A minibinder for DNA-3-methyladenine glycosylase II

Our target is bacterial DNA-3-methyladenine glycosylase II, a repair enzyme that removes alkylated bases from DNA. The site we are looking at consists of its N-terminal loop, the helix that follows, and nearby loop residues from later in the chain.

Here is the target sequence: MIFKLKFSRKEEYLRQRDKKLKKIIDANGHIPFKPNRKNQFDSLVWIVTSQFISTKAADSIFENIRKKFNCEFLDEKYFKNLNIDDIKKLGLNTNKAKTIKEISELFISESFEDLANLNDDDLRDTLLKIFGIGPWSLNMFEIFCVGKLDIFTSKDAGLRLAMKRSGMINLDSNWDTYDDYAAKWSPFRTIASIHLWKFVDG

And here is our starting minibinder, 71 residues long: DDDDDTEDEFLDKVEGMTPDEARRKAERYERKARRAGNEDDFLFNFVMAMLYYAKAEGLSNADLRRDFFAD

The predicted pose of the binder on its target:
Amino acid sequence: MIFKLKFSRKEEYLRQRDKKLKKIIDANGHIPFKPNRKNQFDSLVWIVTSQFISTKAADSIFENIRKKFNCEFLDEKYFKNLNIDDIKKLGLNTNKAKTIKEISELFISESFEDLANLNDDDLRDTLLKIFGIGPWSLNMFEIFCVGKLDIFTSKDAGLRLAMKRSGMINLDSNWDTYDDYAAKWSPFRTIASIHLWKFVDG
Amino acid sequence: DDDDDTEDEFLDKVEGMTPDEARRKAERYERKARRAGNEDDFLFNFVMAMLYYAKAEGLSNADLRRDFFAD
């Protein structure tokens, strides 16, 4: 097929599966999905920066960090001689700074030889051992670095907000209800999630 | 076979197609999508089924271009 569609084929599948998601996708327009498999350290710094703040705030802090190092992608070697206080000065709290320092040391020591190509269990075991990395951060790495297409997590407040605002979920629903609703988007729950984030972040 | 069609070739093919012909084509592609062994084949067959169902429902070539094809 050499058709030039308005939306990706995955977006078109989702548009047919869910009328409420269709309205969101149509309002957002096509969103390219371009995971950053090559720059795994850079991806992890962005994910840690994003913890507990909006995507807009996280992107602002993260781009300032890249600007301070004058780089397109952060390299773990830039952190080799930085202590926790140095890392906090980049706009990060103490826990994020500790997490990023530990990640940088693991990359420098070559303990991380290709996280994006690990199987699911090994990736989970490797990342969840790191101070300050939990299931949400693992899911973000799976989406934005590995490029897995069927990730949804009700632990994300932005996704819950999007689903409430769009009328997919009633206001007092438990998190299992969100996961149950999202099951209809399989096997492209990642693409749905990206559109939901755009819907609430602008 | 539809696999190699351009947009214009597809639209020329369906222009004279009756709703019943379009629906039979759509149903064939839907079955292929259900049997697909990989994501690319699934998505190809799903999109083809969608386009033929739209034709079966009475969309003109102008409607198909407007609703499904990039400018």

Every structure and every effect on binding here is computed, so take each as a plausible guess that has not been measured. We compare each mutant with the best design so far, which we call the reference. Mutations are always in the binder.

1. We begin with L to K at position 43, in the binder's third helix, where the leucine rests against the target's R9, K10 and F188. This mutant is predicted to bind far worse, and it cannot be placed reliably on the target. Probably the lysine gives up nonpolar packing while bringing a positive charge close to two others.

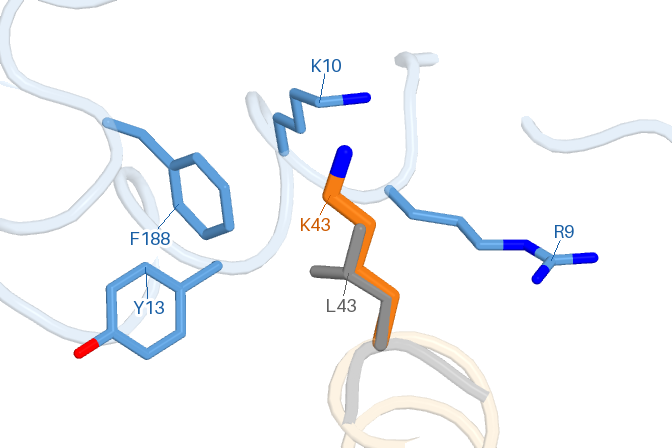
L to K at position 43, overlaid on the reference pose, with the old side chain gray, the new one orange, and target R9, K10, Y13 and F188 blue. Each close-up shows one of several predicted models, with close polar atoms joined by dashes; only those that persist from model to model count as bonds in the text.

2. Next is F to L at position 46, on the same helix, whose ring lies against target Y13 and Q16. Predicted binding is worse, again without a trustworthy pose. Leucine may fit this surface less well, but we have no dependable contacts to check.

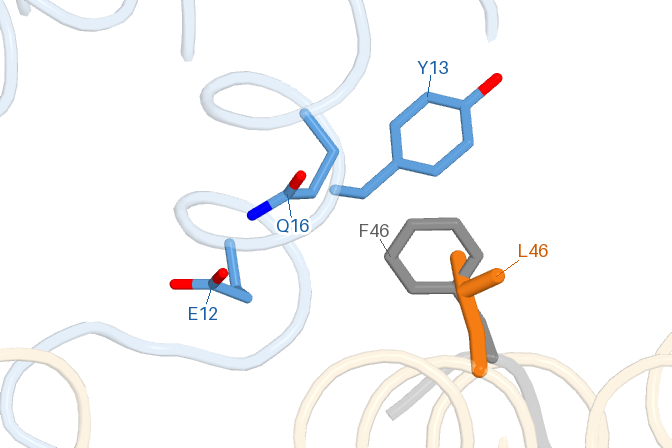
F to L at position 46, with target E12, Y13 and Q16.

3. Now take F to D at position 44, also in the third helix, where the phenylalanine touches target M1. The mutant is predicted to bind better and becomes the reference. The aspartate still touches M1, and adds a hydrogen bond to its backbone and a salt bridge to target R9. Binder D40 also engages R9, while binder M50 loses target E12. A carboxylate seems well suited to sitting between an arginine and an accessible backbone.

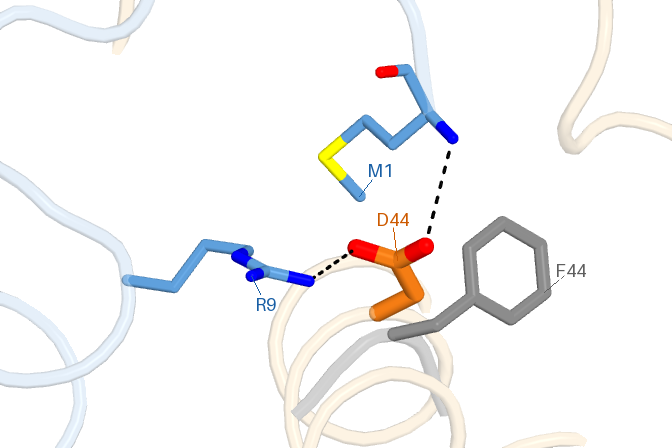
F to D at position 44, with target M1 and R9.

4. Here we combine F to L at position 46 with V to L at position 47. The phenylalanine meets target Y13 and Q16, and the valine meets M1, L5 and R9. The pair is predicted to bind worse. L46 keeps only Y13, L47 loses R9, and the hydrogen bonds from binder D40 to R9 and D44 to M1 disappear. Extra bulk at 47 might disturb that network, though we cannot separate the two mutations.

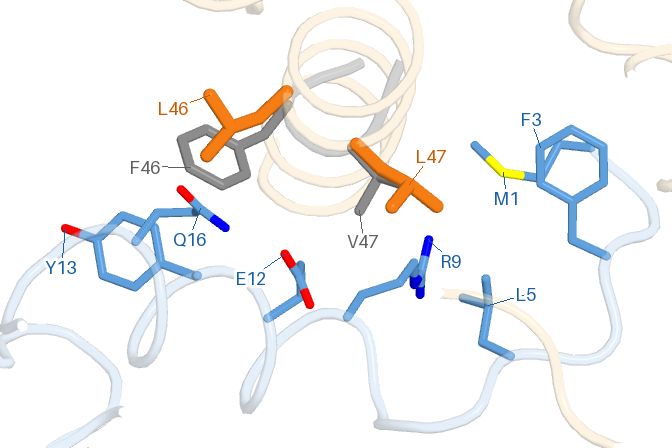
F to L at position 46 and V to L at position 47, with target M1, L5, R9, Y13 and Q16.

5. This mutant has L to H at position 51 and A to S at position 70. The leucine, in the third helix, contacts target F3; the alanine, in the tail, leans on target K4 and pairs with its backbone. The prediction is for worse binding. H51 still reaches F3, and S70 trades packing for another hydrogen bond to K4. Elsewhere, binder T6 gains target I2, but E7 stops touching F3 and D44 loses its hydrogen bond to M1. Polar groups may be poor substitutes at either spot.

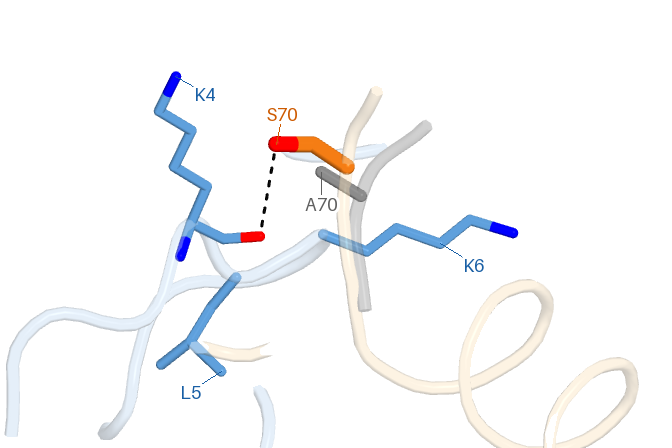
A to S at position 70, with target K4, L5 and K6.

6. Consider D to L at position 5 together with F to Y at position 68. D5, in the binder's opening loop, only grazes target I2 and F3. F68, in the fourth helix, touches target E12 and pairs with the backbone of K6. Predicted binding is about the same, so the reference stays. L5 remains peripheral, and Y68 keeps the backbone bond but loses E12, which binder M50 picks up. Perhaps those changes offset each other.

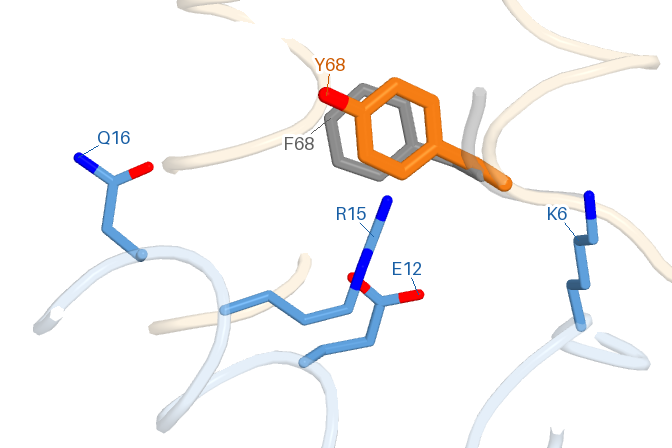
F to Y at position 68, with target K6, E12, R15 and Q16.

7. In the opening loop again, we have D to L at position 3. In the reference, this aspartate hardly reaches target M1 and I2. The mutant is predicted to bind better, and we carry it forward. The leucine settles against M1, plausibly because methionine offers a nonpolar surface that aspartate cannot use well.

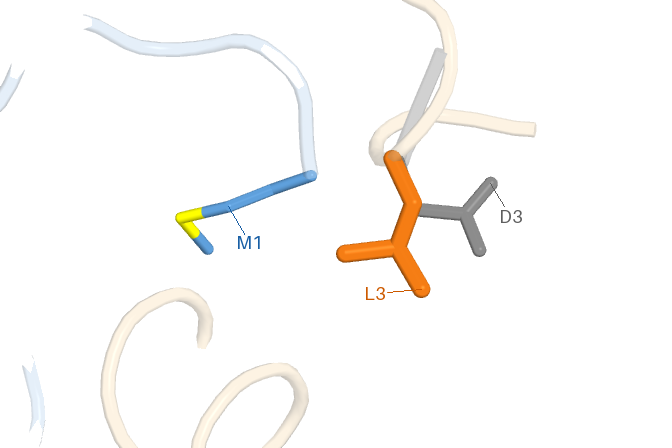
D to L at position 3, with target M1.

8. What about D to P at position 5, where the aspartate just brushes target I2 and F3? This one is predicted to bind far worse. Proline does contact F3, but the binder shifts, losing the contact of L3 with target M1 and the salt bridge from E39 to target K10. Proline's restricted backbone probably reshapes the loop at the expense of other contacts.

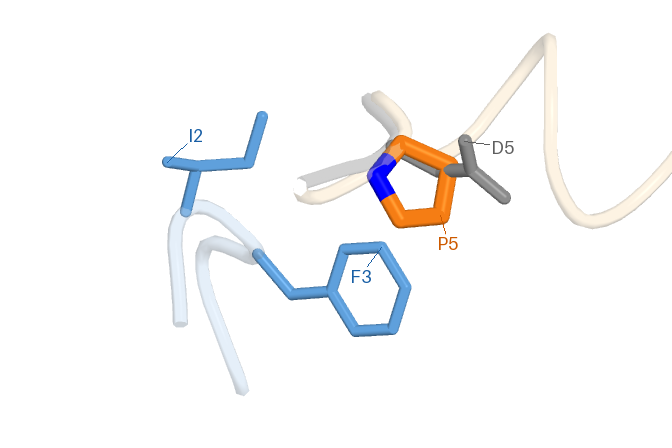
D to P at position 5, with target I2 and F3.

9. Now we see D to L at position 5 alone, replacing the same glancing contact with target I2 and F3. Predicted binding is essentially unchanged, and we keep the aspartate. Leucine makes no closer approach, so it presumably has little surface to bury.

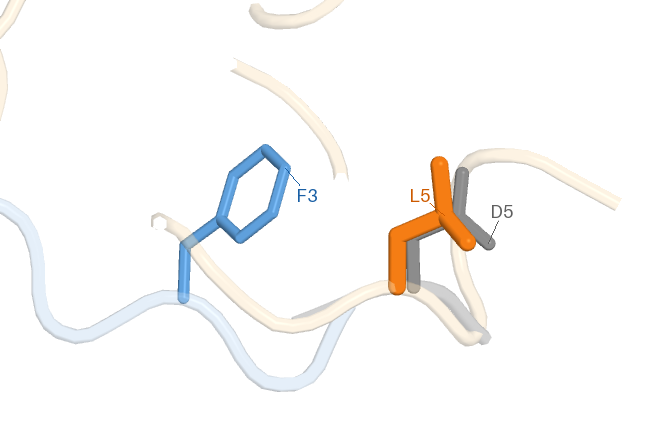
D to L at position 5, with target F3.

10. Back in the third helix comes E to D at position 39. The glutamate forms a salt bridge with target K10 and touches F188. The mutant is predicted to bind about as well as the reference, which stays. The shorter aspartate retains F188 but loses the bridge, suggesting that this charge pair contributes little here.

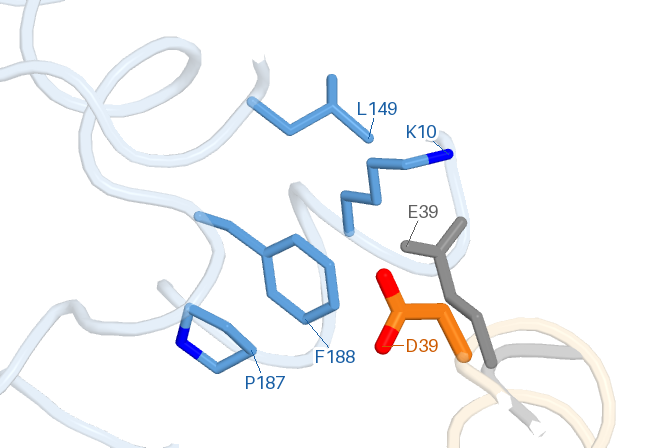
E to D at position 39, with target K10, L149, P187 and F188.

11. We turn to F to Y at position 46, the ring against target Y13 and Q16. There is no real change in predicted binding, and the mutation is set aside. Tyrosine keeps both contacts, so its hydroxyl appears to be tolerated without adding anything.

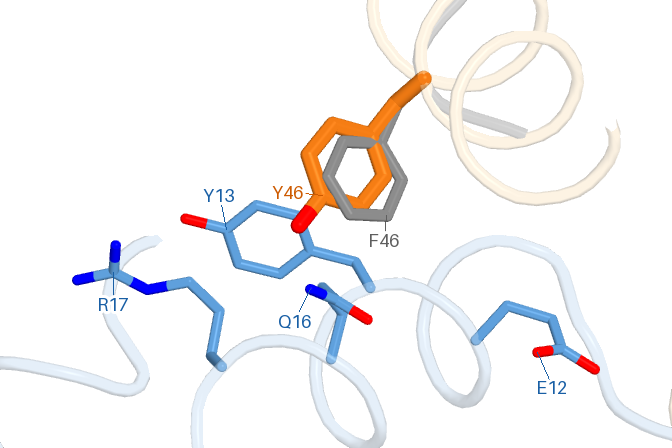
F to Y at position 46, with target E12, Y13, Q16 and R17.

12. Next comes D to F at position 44, where the aspartate touches target M1, bonds to its backbone and pairs with R9. Binding is predicted to be far worse. Phenylalanine keeps only the packing against M1; binder L3 also loses M1, although D5 gains target F3. This supports our inference that the polar interactions at 44 help hold the region in place.

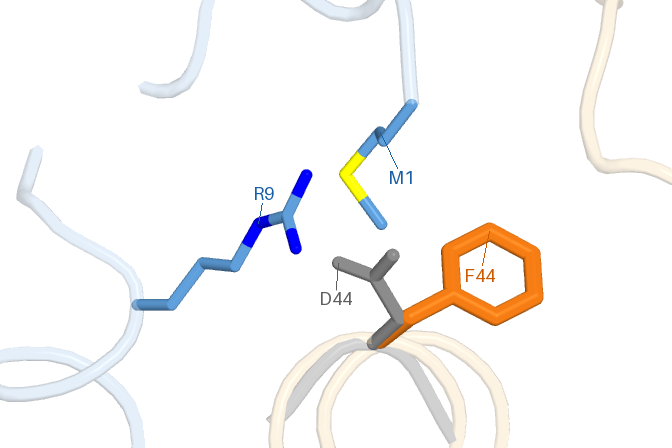
D to F at position 44, with target M1 and R9.

13. This mutant pairs F to A at position 46 with M to I at position 50, a helical turn apart. Both original residues contact target Q16, and the phenylalanine also contacts Y13. It is predicted to bind better and becomes our reference. A46 scarcely reaches Y13, while I50 keeps Q16. The contacts do not explain the gain, and neither mutation can take the credit alone.

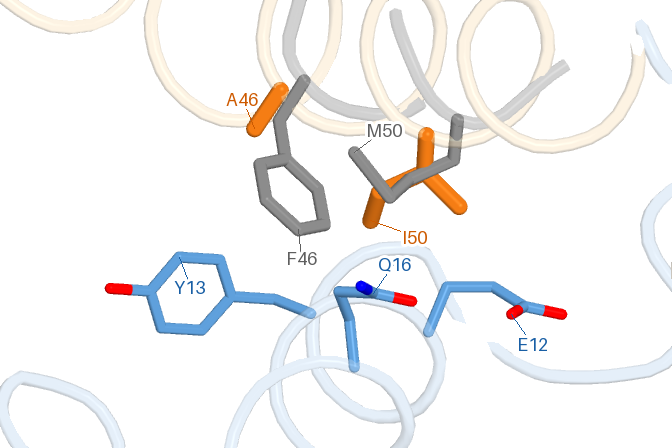
F to A at position 46 and M to I at position 50, with target E12, Y13 and Q16.

14. Now E to D at position 39 comes with F to Q at position 68. The glutamate engages target K10 and F188, and the phenylalanine engages E12 and the backbone of K6. The combination is predicted to bind far worse, and no reliable arrangement emerges. Because the mutation at 39 is neutral in an earlier reference, we may suspect the loss of the ring at 68, but that change is not tested alone.

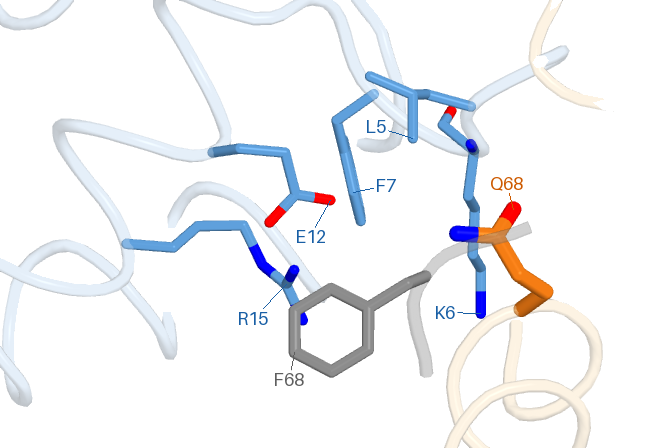
F to Q at position 68, overlaid on the reference pose, with target L5, K6, F7, E12 and R15.

15. On the current reference we revisit D to L at position 5, where the aspartate still only skims target I2 and F3. Predicted binding holds about level, and the reference stands. Leucine is just as loosely engaged, which fits a side chain at the edge of the interface.

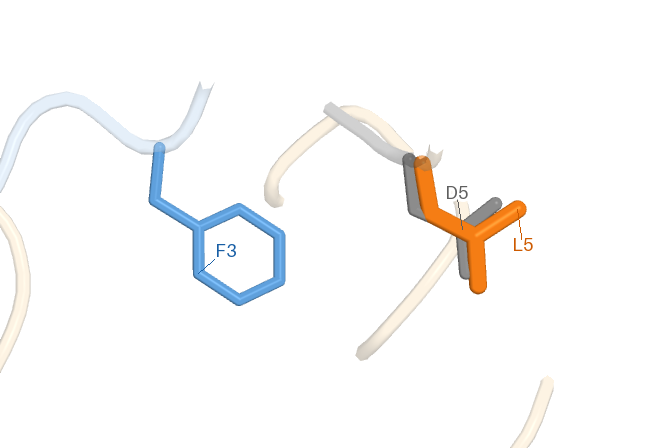
D to L at position 5, beside target F3.

16. Take L to E at position 43, the leucine against target R9, K10 and F188. The mutant is predicted to bind far worse, with no dependable placement. Both charges have now fared badly here, so the likely need is for nonpolar contact with F188 and the hydrocarbon stems of R9 and K10.

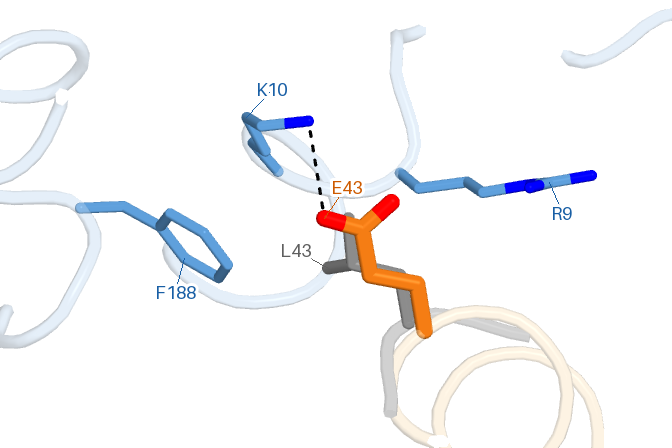
L to E at position 43, with target R9, K10 and F188.

Our best design overall is mutant 13, which is predicted to bind far better than the start and has a confidently modelled interface. It carries D to L at position 3, F to D at position 44, F to A at position 46 and M to I at position 50.

Here is its sequence: DDLDDTEDEFLDKVEGMTPDEARRKAERYERKARRAGNEDDFLDNAVMAILYYAKAEGLSNADLRRDFFAD

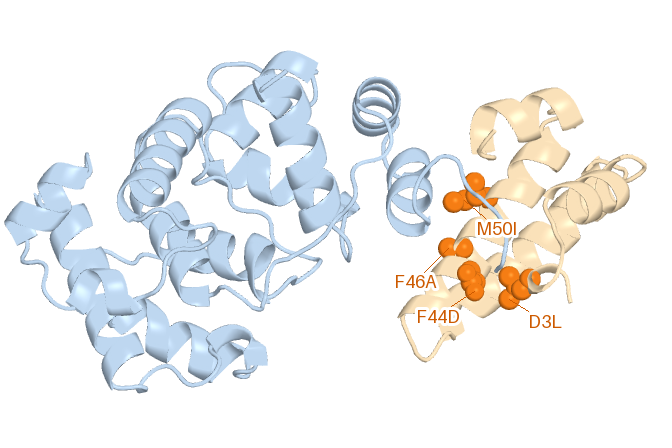
The whole final complex, with the target pale blue, the binder pale orange, and side chains that differ from the start as orange spheres.

So what does this target want? The predictions favor a largely nonpolar third helix, with leucine at 43 against target R9, K10 and F188, and with V47, M48 and L51 covering target M1, F3 and L5. Within that face they favor aspartate at 44, to engage target R9 and the backbone of M1, and nearby a leucine at 3 against M1. Alanine at 46 and isoleucine at 50 are favored as a pair. Binder positions 68 and 70 bond to the backbone of target K6 and K4, with an aromatic residue probably preferred at 68.

The predictions tolerate aspartate or leucine at 5, and either acid at 39 as a lone change. They argue against a charge at 43, phenylalanine at 44, proline at 5 and leucine at 46. Less certainly, since we see them only in combinations, they also disfavor leucine at 47, glutamine at 68, and polar residues at 51 and 70.